# Interface chemistry of a minibinder designed against Si:ch211-114l13.9

The target was Si:ch211-114l13.9 from Cyprininae, or possibly one domain of it: MATTEIAILDALKELLEKELKDFKWHLSNGGTQYSSIPRGTLESADRHDTVTIMVQQYRSSDAGKIAVRVLRKIDQNELADQLKIKLQEALEKGSRQCL

The starting design was an 82-residue minibinder: SKAERIRIMRKRLFAEIDILMKRLIAEFKALGLPLTSDEIDEGYDALEDIVDKASDEEAARREMMRKLREMRAKLLAKKLAQ

Co-folded model of the target and the binder:
């Protein structure tokens, strides 16, 4: 069973470095949806660091929603859809039982 | 193909959600009643659910506009009651 963090990480692993840079840019400059993450914090963050920072900043459930929405903003709509499905499956399985 | 048309429709509708929500956020900011992060998230969730279930673009857009009007009225009533 995948956790929220693992699902987000799997999506970010599919991004090229340029696309990851765009993803991180939106986390820093995302406007009014959620509090922005300082650019200095993200500047040298790899994909794993980025997930960790998001979960620390937003909590796991919010981090998942933010990831889906940011992926759509950088035109990664198929990754966003895949991530949303994985997150919904994890919530359904995790809400009543653990393995 | 049919699958490609649905994918294009979804891309357009998700982009429209962002436009509509940015307008709503700006409206409430201009009124001096800024929306909270939770209120914004709930708005995105509601419109995204409509797009996720959509098979017809015109029908989905109508439902999105109806939901937006409903949310706007509820949020305004909530803010003024505080």
């Amino acid at each position: 069973m995948a956790t929220t963090e693992i699902a987000i990480l799997d999506a970010l692993k599919e991004l090229l470095e340029k696309e990851l840079k765009d993803f991180k840019w939106h986390l820093s400059n995302g406007g009014t949806q959620y509090s922005s993450i300082p650019r200095g914090t993200l500047e040298s963050a790899d994909r794993h660091d980025t997930v960790t920072i998001m979960v620390q900043q937003y909590r796991s459930s919010d981090a998942g929603k933010i990831a889906v929405r940011v992926l759509r903003k950088i035109d990664q709509n198929e990754l966003a859809d895949q991530l949303k499905i994985k997150l919904q499956e994890a919530l359904e399985k995790g809400s009543r039982q653990c393995l | 193909s049919k699958a490609e048309r649905i994918r294009i429709m979804r891309k357009r509708l998700f982009a429209e959600i962002d436009i509509l929500m940015k307008r709503l956020i700006a409206e409430f900011k201009a009124l001096g009643l800024p929306l909270t992060s939770d209120e914004i998230d709930e708005g995105y969730d509601a419109l995204e659910d409509i797009v996720d279930k959509a098979s017809d673009e015109e029908a989905a857009r109508r439902e999105m506009m109806r939901k937006l009007r409903e949310m706007r009225a509820k949020l305004l009533a909530k803010k003024l009651a505080q």

The site comprised a charged helical surface and adjoining loops. The target offered basic side chains (Lys65, Arg69, Arg72, Lys73, Lys84), acidic ones (including Asp75 and Asp81) and a polar loop bearing Thr32 and Gln33. The binder met these with its first two helices.

Every structure and effect on binding described here was computed, not measured. Each round mutated the best design so far, called the template, and was compared with it.

## 1. Asp52Tyr

Predicted affinity was severely compromised by Asp52Tyr. In the binder's second helix, Asp52 had formed a salt bridge with target Lys84. A bulky, neutral tyrosine cannot supply that pairing, which may have contributed, but the variant could not be reliably placed on the target.

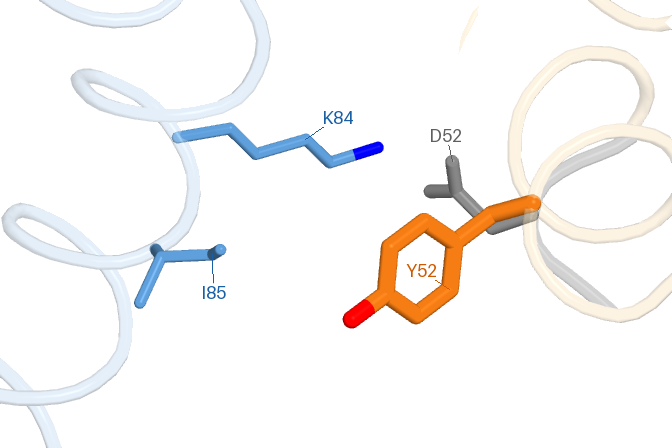
Asp52Tyr overlaid on the template's pose, with the old side chain gray, the new one orange, and target Lys84 and Ile85 blue. The close-ups each come from a single predicted structure, whose polar contacts are dashed; some don't hold up in repeat predictions, and the text doesn't count them.

## 2. Lys22Asn + Asp41Asn

The Lys22Asn + Asp41Asn variant was predicted to bind far more strongly and became the template. In the binder's first helix, Lys22 had lain near the similarly charged target Lys73, whereas Asn22 rested against target Gln33 and hydrogen-bonded to it. In the second helix, Asp41 had formed salt bridges with target Lys65 and Arg69 and a hydrogen bond to target Tyr34. Asn41 stayed against Lys65 and hydrogen-bonded to target Asp62 and Arg69.

Relief of repulsion may have helped, as may an amide's ability to donate a hydrogen bond to an acid while accepting one from arginine. Neither mutation was tested alone.

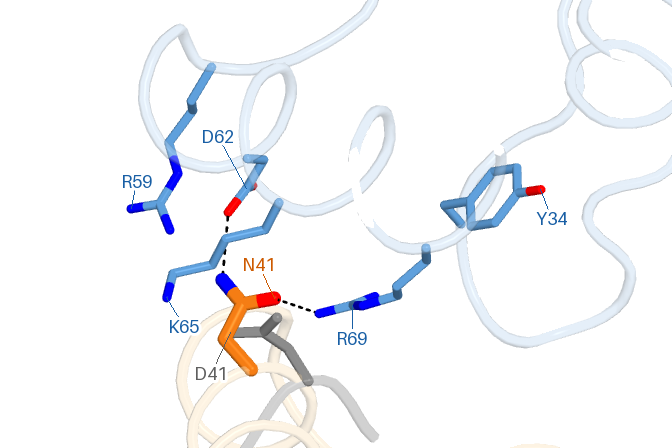
Asp41Asn with target Tyr34, Arg59, Asp62, Lys65 and Arg69.

## 3. Arg7Glu + Asn22Lys

Modelling indicated that Arg7Glu + Asn22Lys greatly weakened the interface, and the pair was dropped. Binder position 7 had no stable contact in either template or variant. The restored Lys22 touched target Gln33 but lost the hydrogen bond, which suggests a preference for asparagine, although the charge reversal at position 7 could also have mattered.

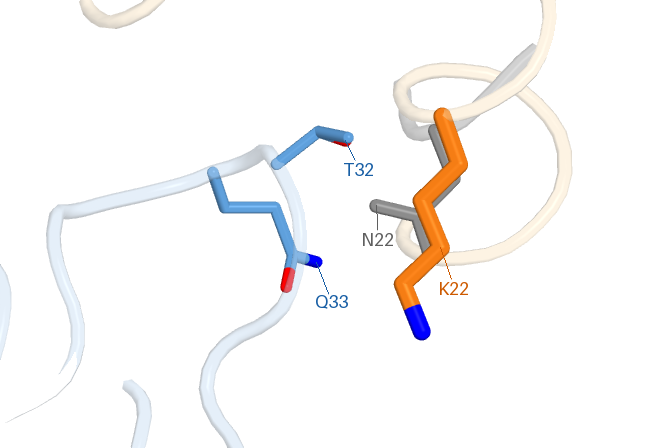
Asn22Lys beside target Thr32 and Gln33.

## 4. Ile25Ala

The computed consequence of Ile25Ala was roughly preserved binding, and the template was retained. Ile25, in the binder's first helix, had lain against target Thr32 and Gln33, while alanine reached only Thr32. Binder Asn22 shifted its hydrogen bonding from Gln33 to Thr32. A large hydrophobic side chain therefore seemed dispensable here.

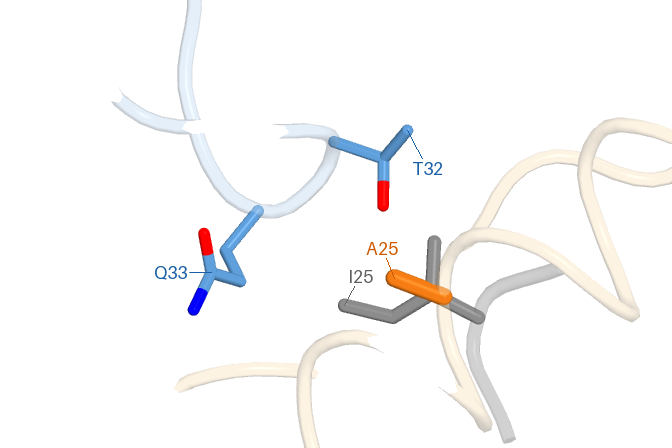
Ile25Ala beside target Thr32 and Gln33.

## 5. Asp18Glu

In this binder, Asp18Glu boosted predicted binding and was carried forward. Asp18, in the first helix, had formed a salt bridge with target Lys73. Glutamate kept it, packed against that lysine and added a hydrogen bond to target Gln33. The extra methylene probably gave the same charge a more useful reach.

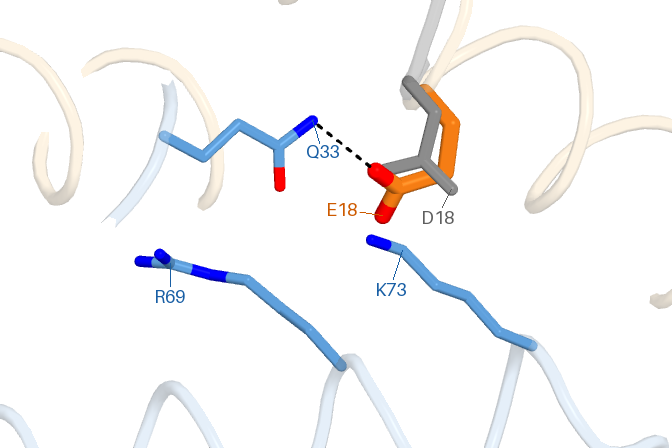
Asp18Glu with target Gln33, Arg69 and Lys73.

## 6. Phe14Met + Asp45Leu + Glu48Val

Modelled affinity for Phe14Met + Asp45Leu + Glu48Val was heavily compromised, and the template stood. Phe14, in the binder's first helix, had rested on target Arg72, while second-helix Asp45 and Glu48 had paired with target Lys65 and Lys84. Aliphatic replacements seem poorly suited to this basic surface, but no dependable complex emerged to show which loss mattered.

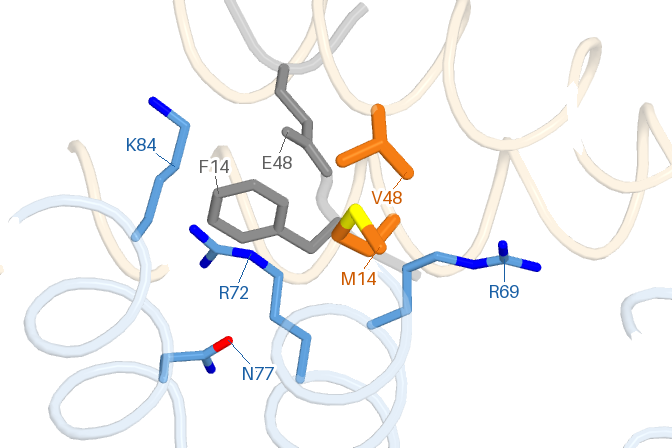
Phe14Met and Glu48Val with target Arg69, Arg72, Asn77 and Lys84.

## 7. Lys11Glu + Asp38Phe + Asp52Glu

The Lys11Glu + Asp38Phe + Asp52Glu variant was expected to bind far less strongly and was discarded. Binder Lys11 lost its salt bridge to target Asp75, the new glutamate lying against target Asn77 instead. Phenylalanine at binder position 38 abolished a salt bridge to target Arg59. Binder Glu52 paired with target Lys84, where the template's Asp52 had sat near target Asp81, but the broken charge pairs apparently outweighed this gain.

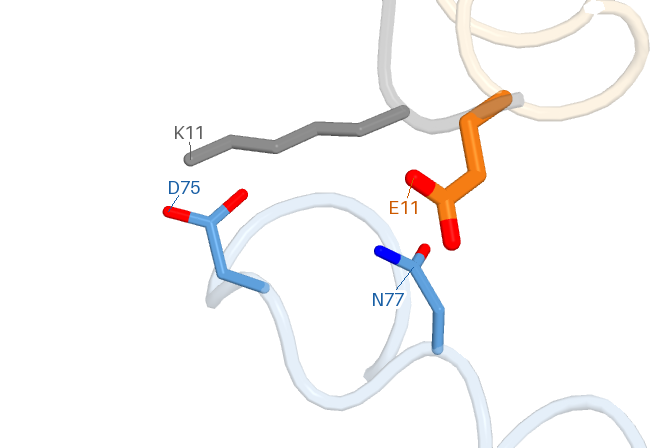
Lys11Glu with target Asp75 and Asn77.

## 8. Phe14His + Ile25Lys + Ile40Glu

According to the model, Phe14His + Ile25Lys + Ile40Glu weakened the interface sharply, so none was kept. The binder's Phe14 had met target Arg72, its Ile25 the polar target loop, and its Ile40 had only grazed target Gln33 and Arg69. All became polar or charged, and without a trustworthy bound structure the cause remained unclear.

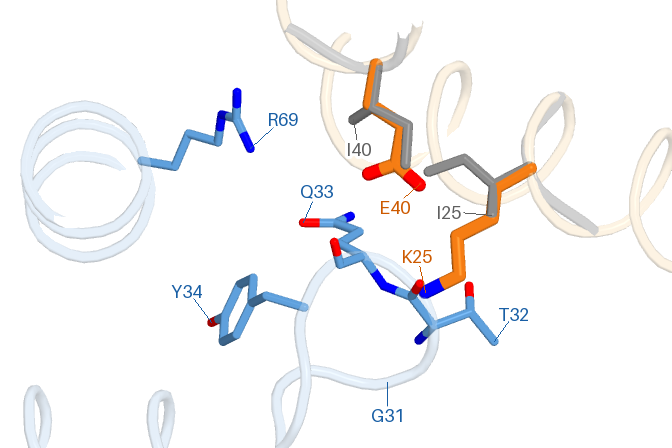
Ile40Glu and Ile25Lys overlaid on the template's pose, with target Gly31 to Tyr34 and Arg69.

## 9. Ala30Arg + Leu31Lys

The predicted result of Ala30Arg + Leu31Lys was essentially preserved binding, leaving the template unchanged. These positions, late in the binder's first helix, had no lasting contact with the target before or after mutation, which probably explains their tolerance of charge.

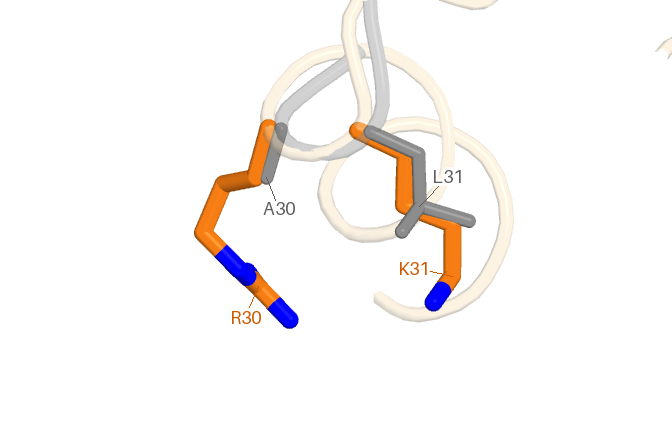
Ala30Arg and Leu31Lys, with no target residue near enough to draw.

## 10. Ser55Asp

Ser55Asp did not appreciably alter computed binding and was not adopted. The position lay in a binder loop, where neither serine nor aspartate steadily engaged the target.

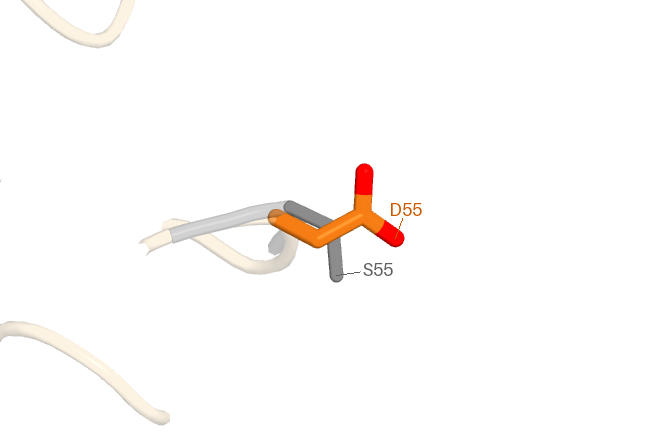
Ser55Asp, with no target residue near enough to draw.

## 11. Phe14Lys + Asn22Asp + Lys29Tyr

With Phe14Lys + Asn22Asp + Lys29Tyr, predicted affinity fell far below that of the template, which was kept. Lysine at binder position 14 would put a positive charge beside target Arg72, and Asp22 would remove the amide that had hydrogen-bonded to target Gln33. Binder Lys29 had merely brushed target Thr32. These explanations remain inferences, since the variant's placement was uncertain.

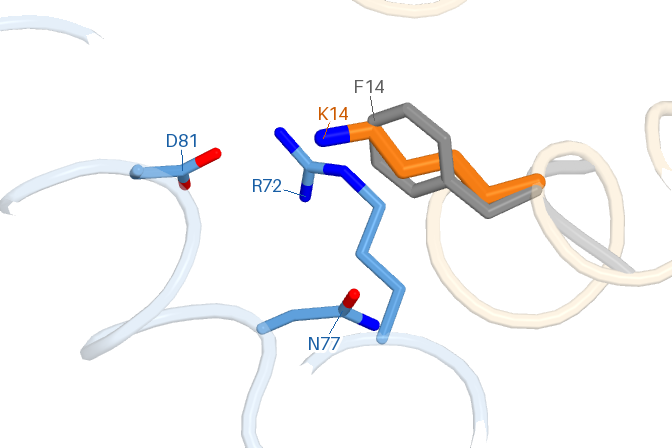
Phe14Lys overlaid on the template's pose, with target Arg72, Asn77 and Asp81.

## 12. Ile25Met

Modelled affinity for Ile25Met was practically unaltered, and the template kept isoleucine. Methionine maintained contact with target Gln33 but not Thr32, the converse of alanine in round 4. Apparently either contact could be given up at little cost.

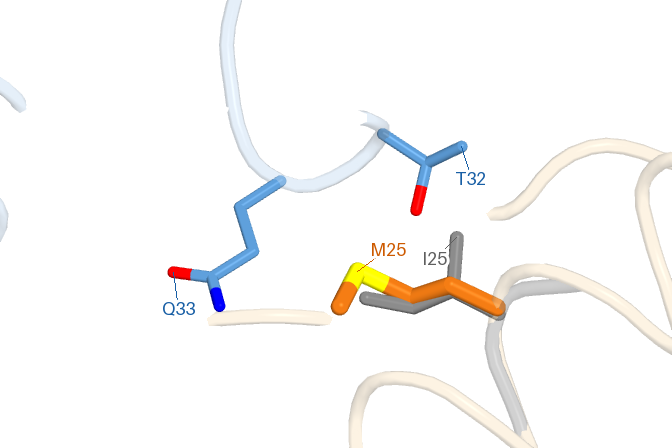
Ile25Met beside target Thr32 and Gln33.

## 13. Phe14Gln + Ser37Glu

The Phe14Gln + Ser37Glu variant was predicted to bind much less strongly and was set aside. Glutamine removed the binder's ring from target Arg72. In the binder's second helix, glutamate replaced a serine that had hydrogen-bonded to target Asp62, potentially bringing like charges together. Either could have been responsible, as no reliable complex was obtained.

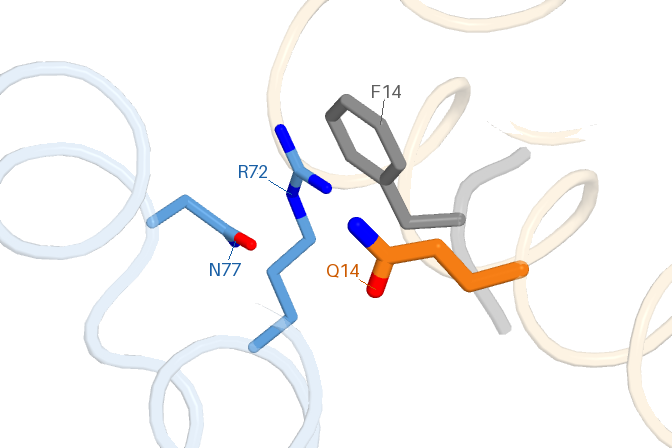
Phe14Gln with target Arg72 and Asn77.

## 14. Phe14Asn + Ile40Arg + Glu48Asp

The calculation showed Phe14Asn + Ile40Arg + Glu48Asp severely weakening the interface, and the template stood. The binder again lost its ring against target Arg72, acquired a positive charge near target Arg69, and shortened the acid that had reached target Lys84. Each was a plausible liability, but the bound arrangement was unresolved.

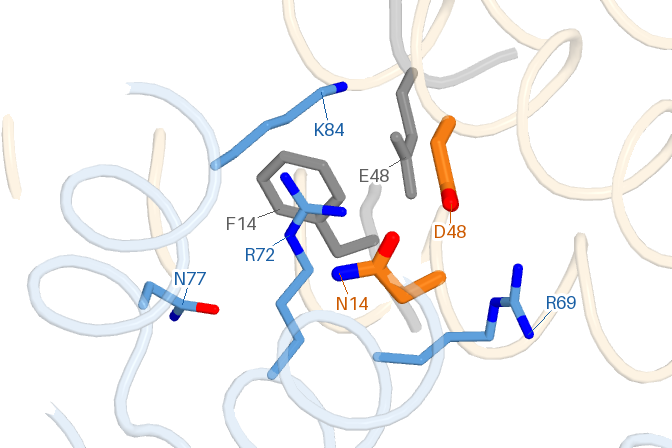
Glu48Asp and Phe14Asn with target Arg69, Arg72, Asn77 and Lys84.

## 15. Ser37Glu + Asn41Asp + Asp45Glu

The modelled consequence of Ser37Glu + Asn41Asp + Asp45Glu was greatly weakened binding, and the variant was rejected. Binder Glu37 hydrogen-bonded to target Ser35, binder Asp41 regained salt bridges with target Lys65 and Arg69, and binder Glu45 maintained the pairing with Lys65. However, positions 37 and 41 both lost their hydrogen bonds to target Asp62. Together with round 2, this suggests that the patch around Asp62 suits neutral donors better than additional acids.

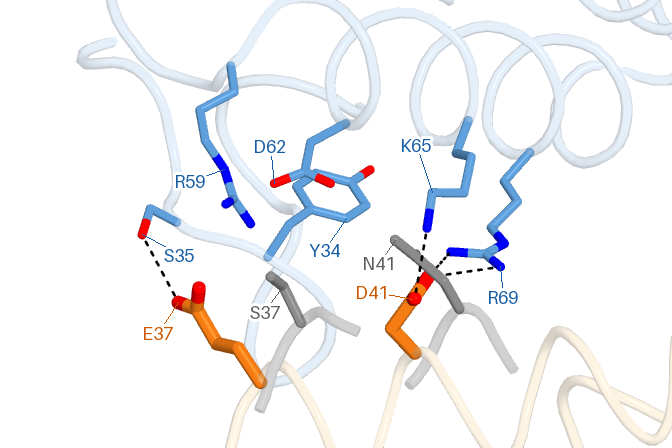
Asn41Asp and Ser37Glu with target Tyr34, Ser35, Arg59, Asp62, Lys65 and Arg69.

## 16. Ile40Lys + Asn41Ile

In this binder, Ile40Lys + Asn41Ile drastically reduced predicted binding and was not retained. An isoleucine side chain cannot reproduce the hydrogen bonds of binder Asn41 to target Asp62 and Arg69, and lysine at the peripheral position 40 might repel Arg69. No credible bound structure was available to check either idea.

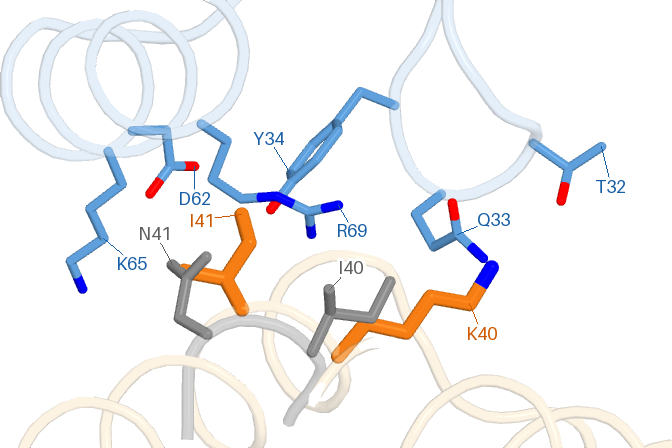
Asn41Ile and Ile40Lys with target Thr32 to Tyr34, Asp62, Lys65 and Arg69.

## 17. Ser37Thr + Tyr44Gln

With Ser37Thr + Tyr44Gln, computed affinity decreased steeply, and the template was kept. Binder Thr37 scarcely reached target Asp62, to which serine had hydrogen-bonded. In the second helix, Gln44 preserved tyrosine's hydrogen bond to target Gln33 and its packing against target Arg69, even adding a hydrogen bond to the latter. The contacts explain the decline only partly; the lost serine bond or aromatic surface may have mattered.

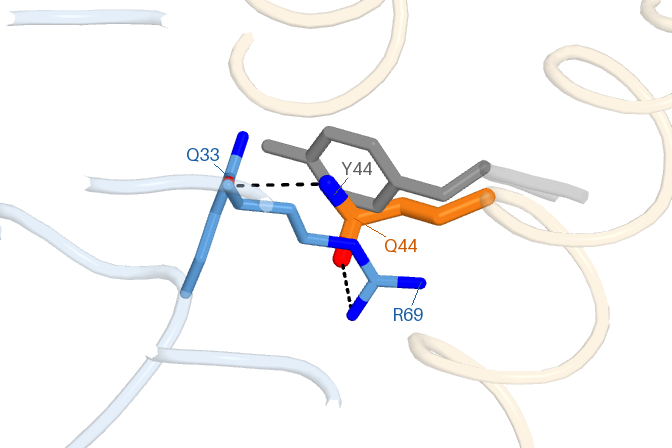
Tyr44Gln with target Gln33 and Arg69.

## 18. Ile8Arg + Ile25Thr + Leu31Lys

Predicted affinity for Ile8Arg + Ile25Thr + Leu31Lys was improved, and all were adopted. Binder Thr25, branched like isoleucine, stayed against target Thr32 and Gln33 and added a hydrogen bond to Thr32. Binder positions 8 and 31 had no persistent contacts before or after. Threonine offers the most direct explanation, although its effect was not isolated.

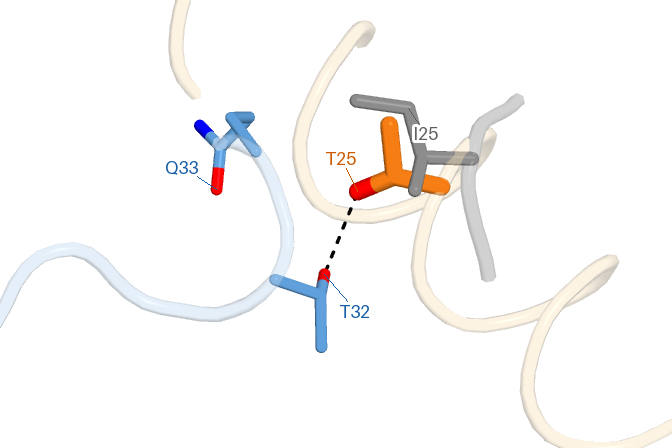
Ile25Thr beside target Thr32 and Gln33.

## The final design and what the predictions favored

The best design was that of round 18: SKAERIRRMRKRLFAEIEILMNRLTAEFKAKGLPLTSDEINEGYDALEDIVDKASDEEAARREMMRKLREMRAKLLAKKLAQ

It carried Ile8Arg + Asp18Glu + Lys22Asn + Ile25Thr + Leu31Lys + Asp41Asn and was predicted to bind far better than the starting design, through a confidently modelled interface.

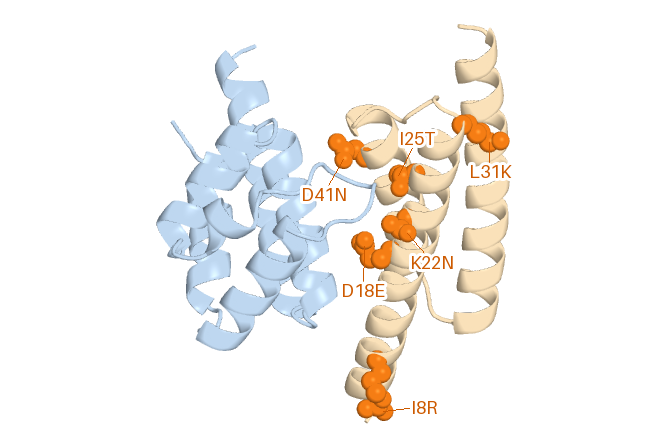
The final complex, with the target pale blue, the binder pale orange and side chains differing from the start as orange spheres.

Along the binder's first helix, the predictions favored glutamate at position 18, reaching target Lys73 and Gln33, the only improvement traced to a single mutation. They also favored compact, neutral hydrogen-bonding residues, Asn22 and Thr25, against the target's Thr32 and Gln33, although position 25 tolerated alanine and methionine. The binder's basic Arg10 and Lys11 complemented target Asp81 and Asp75, and its aromatic Phe14 lay against target Arg72. Every variant lacking that phenylalanine fared far worse, though each carried other mutations too.

Along the second helix, the predictions favored neutral donors, Ser37 and Asn41, facing target Asp62, and tyrosine at position 44 against target Gln33 and Arg69. Binder acids completed the interface, with position 38 meeting target Arg59, 45 meeting Lys65, and 48 and 52 meeting Lys84.

Mostly on the evidence of combined mutations, the predictions argued against replacing those acids with hydrophobic residues, removing the rings at binder positions 14 and 44, or placing charges at 22, 37, 40 and 41. Despite its many basic residues, this site was best matched by a binder that combined well-placed acids with neutral polar and aromatic side chains.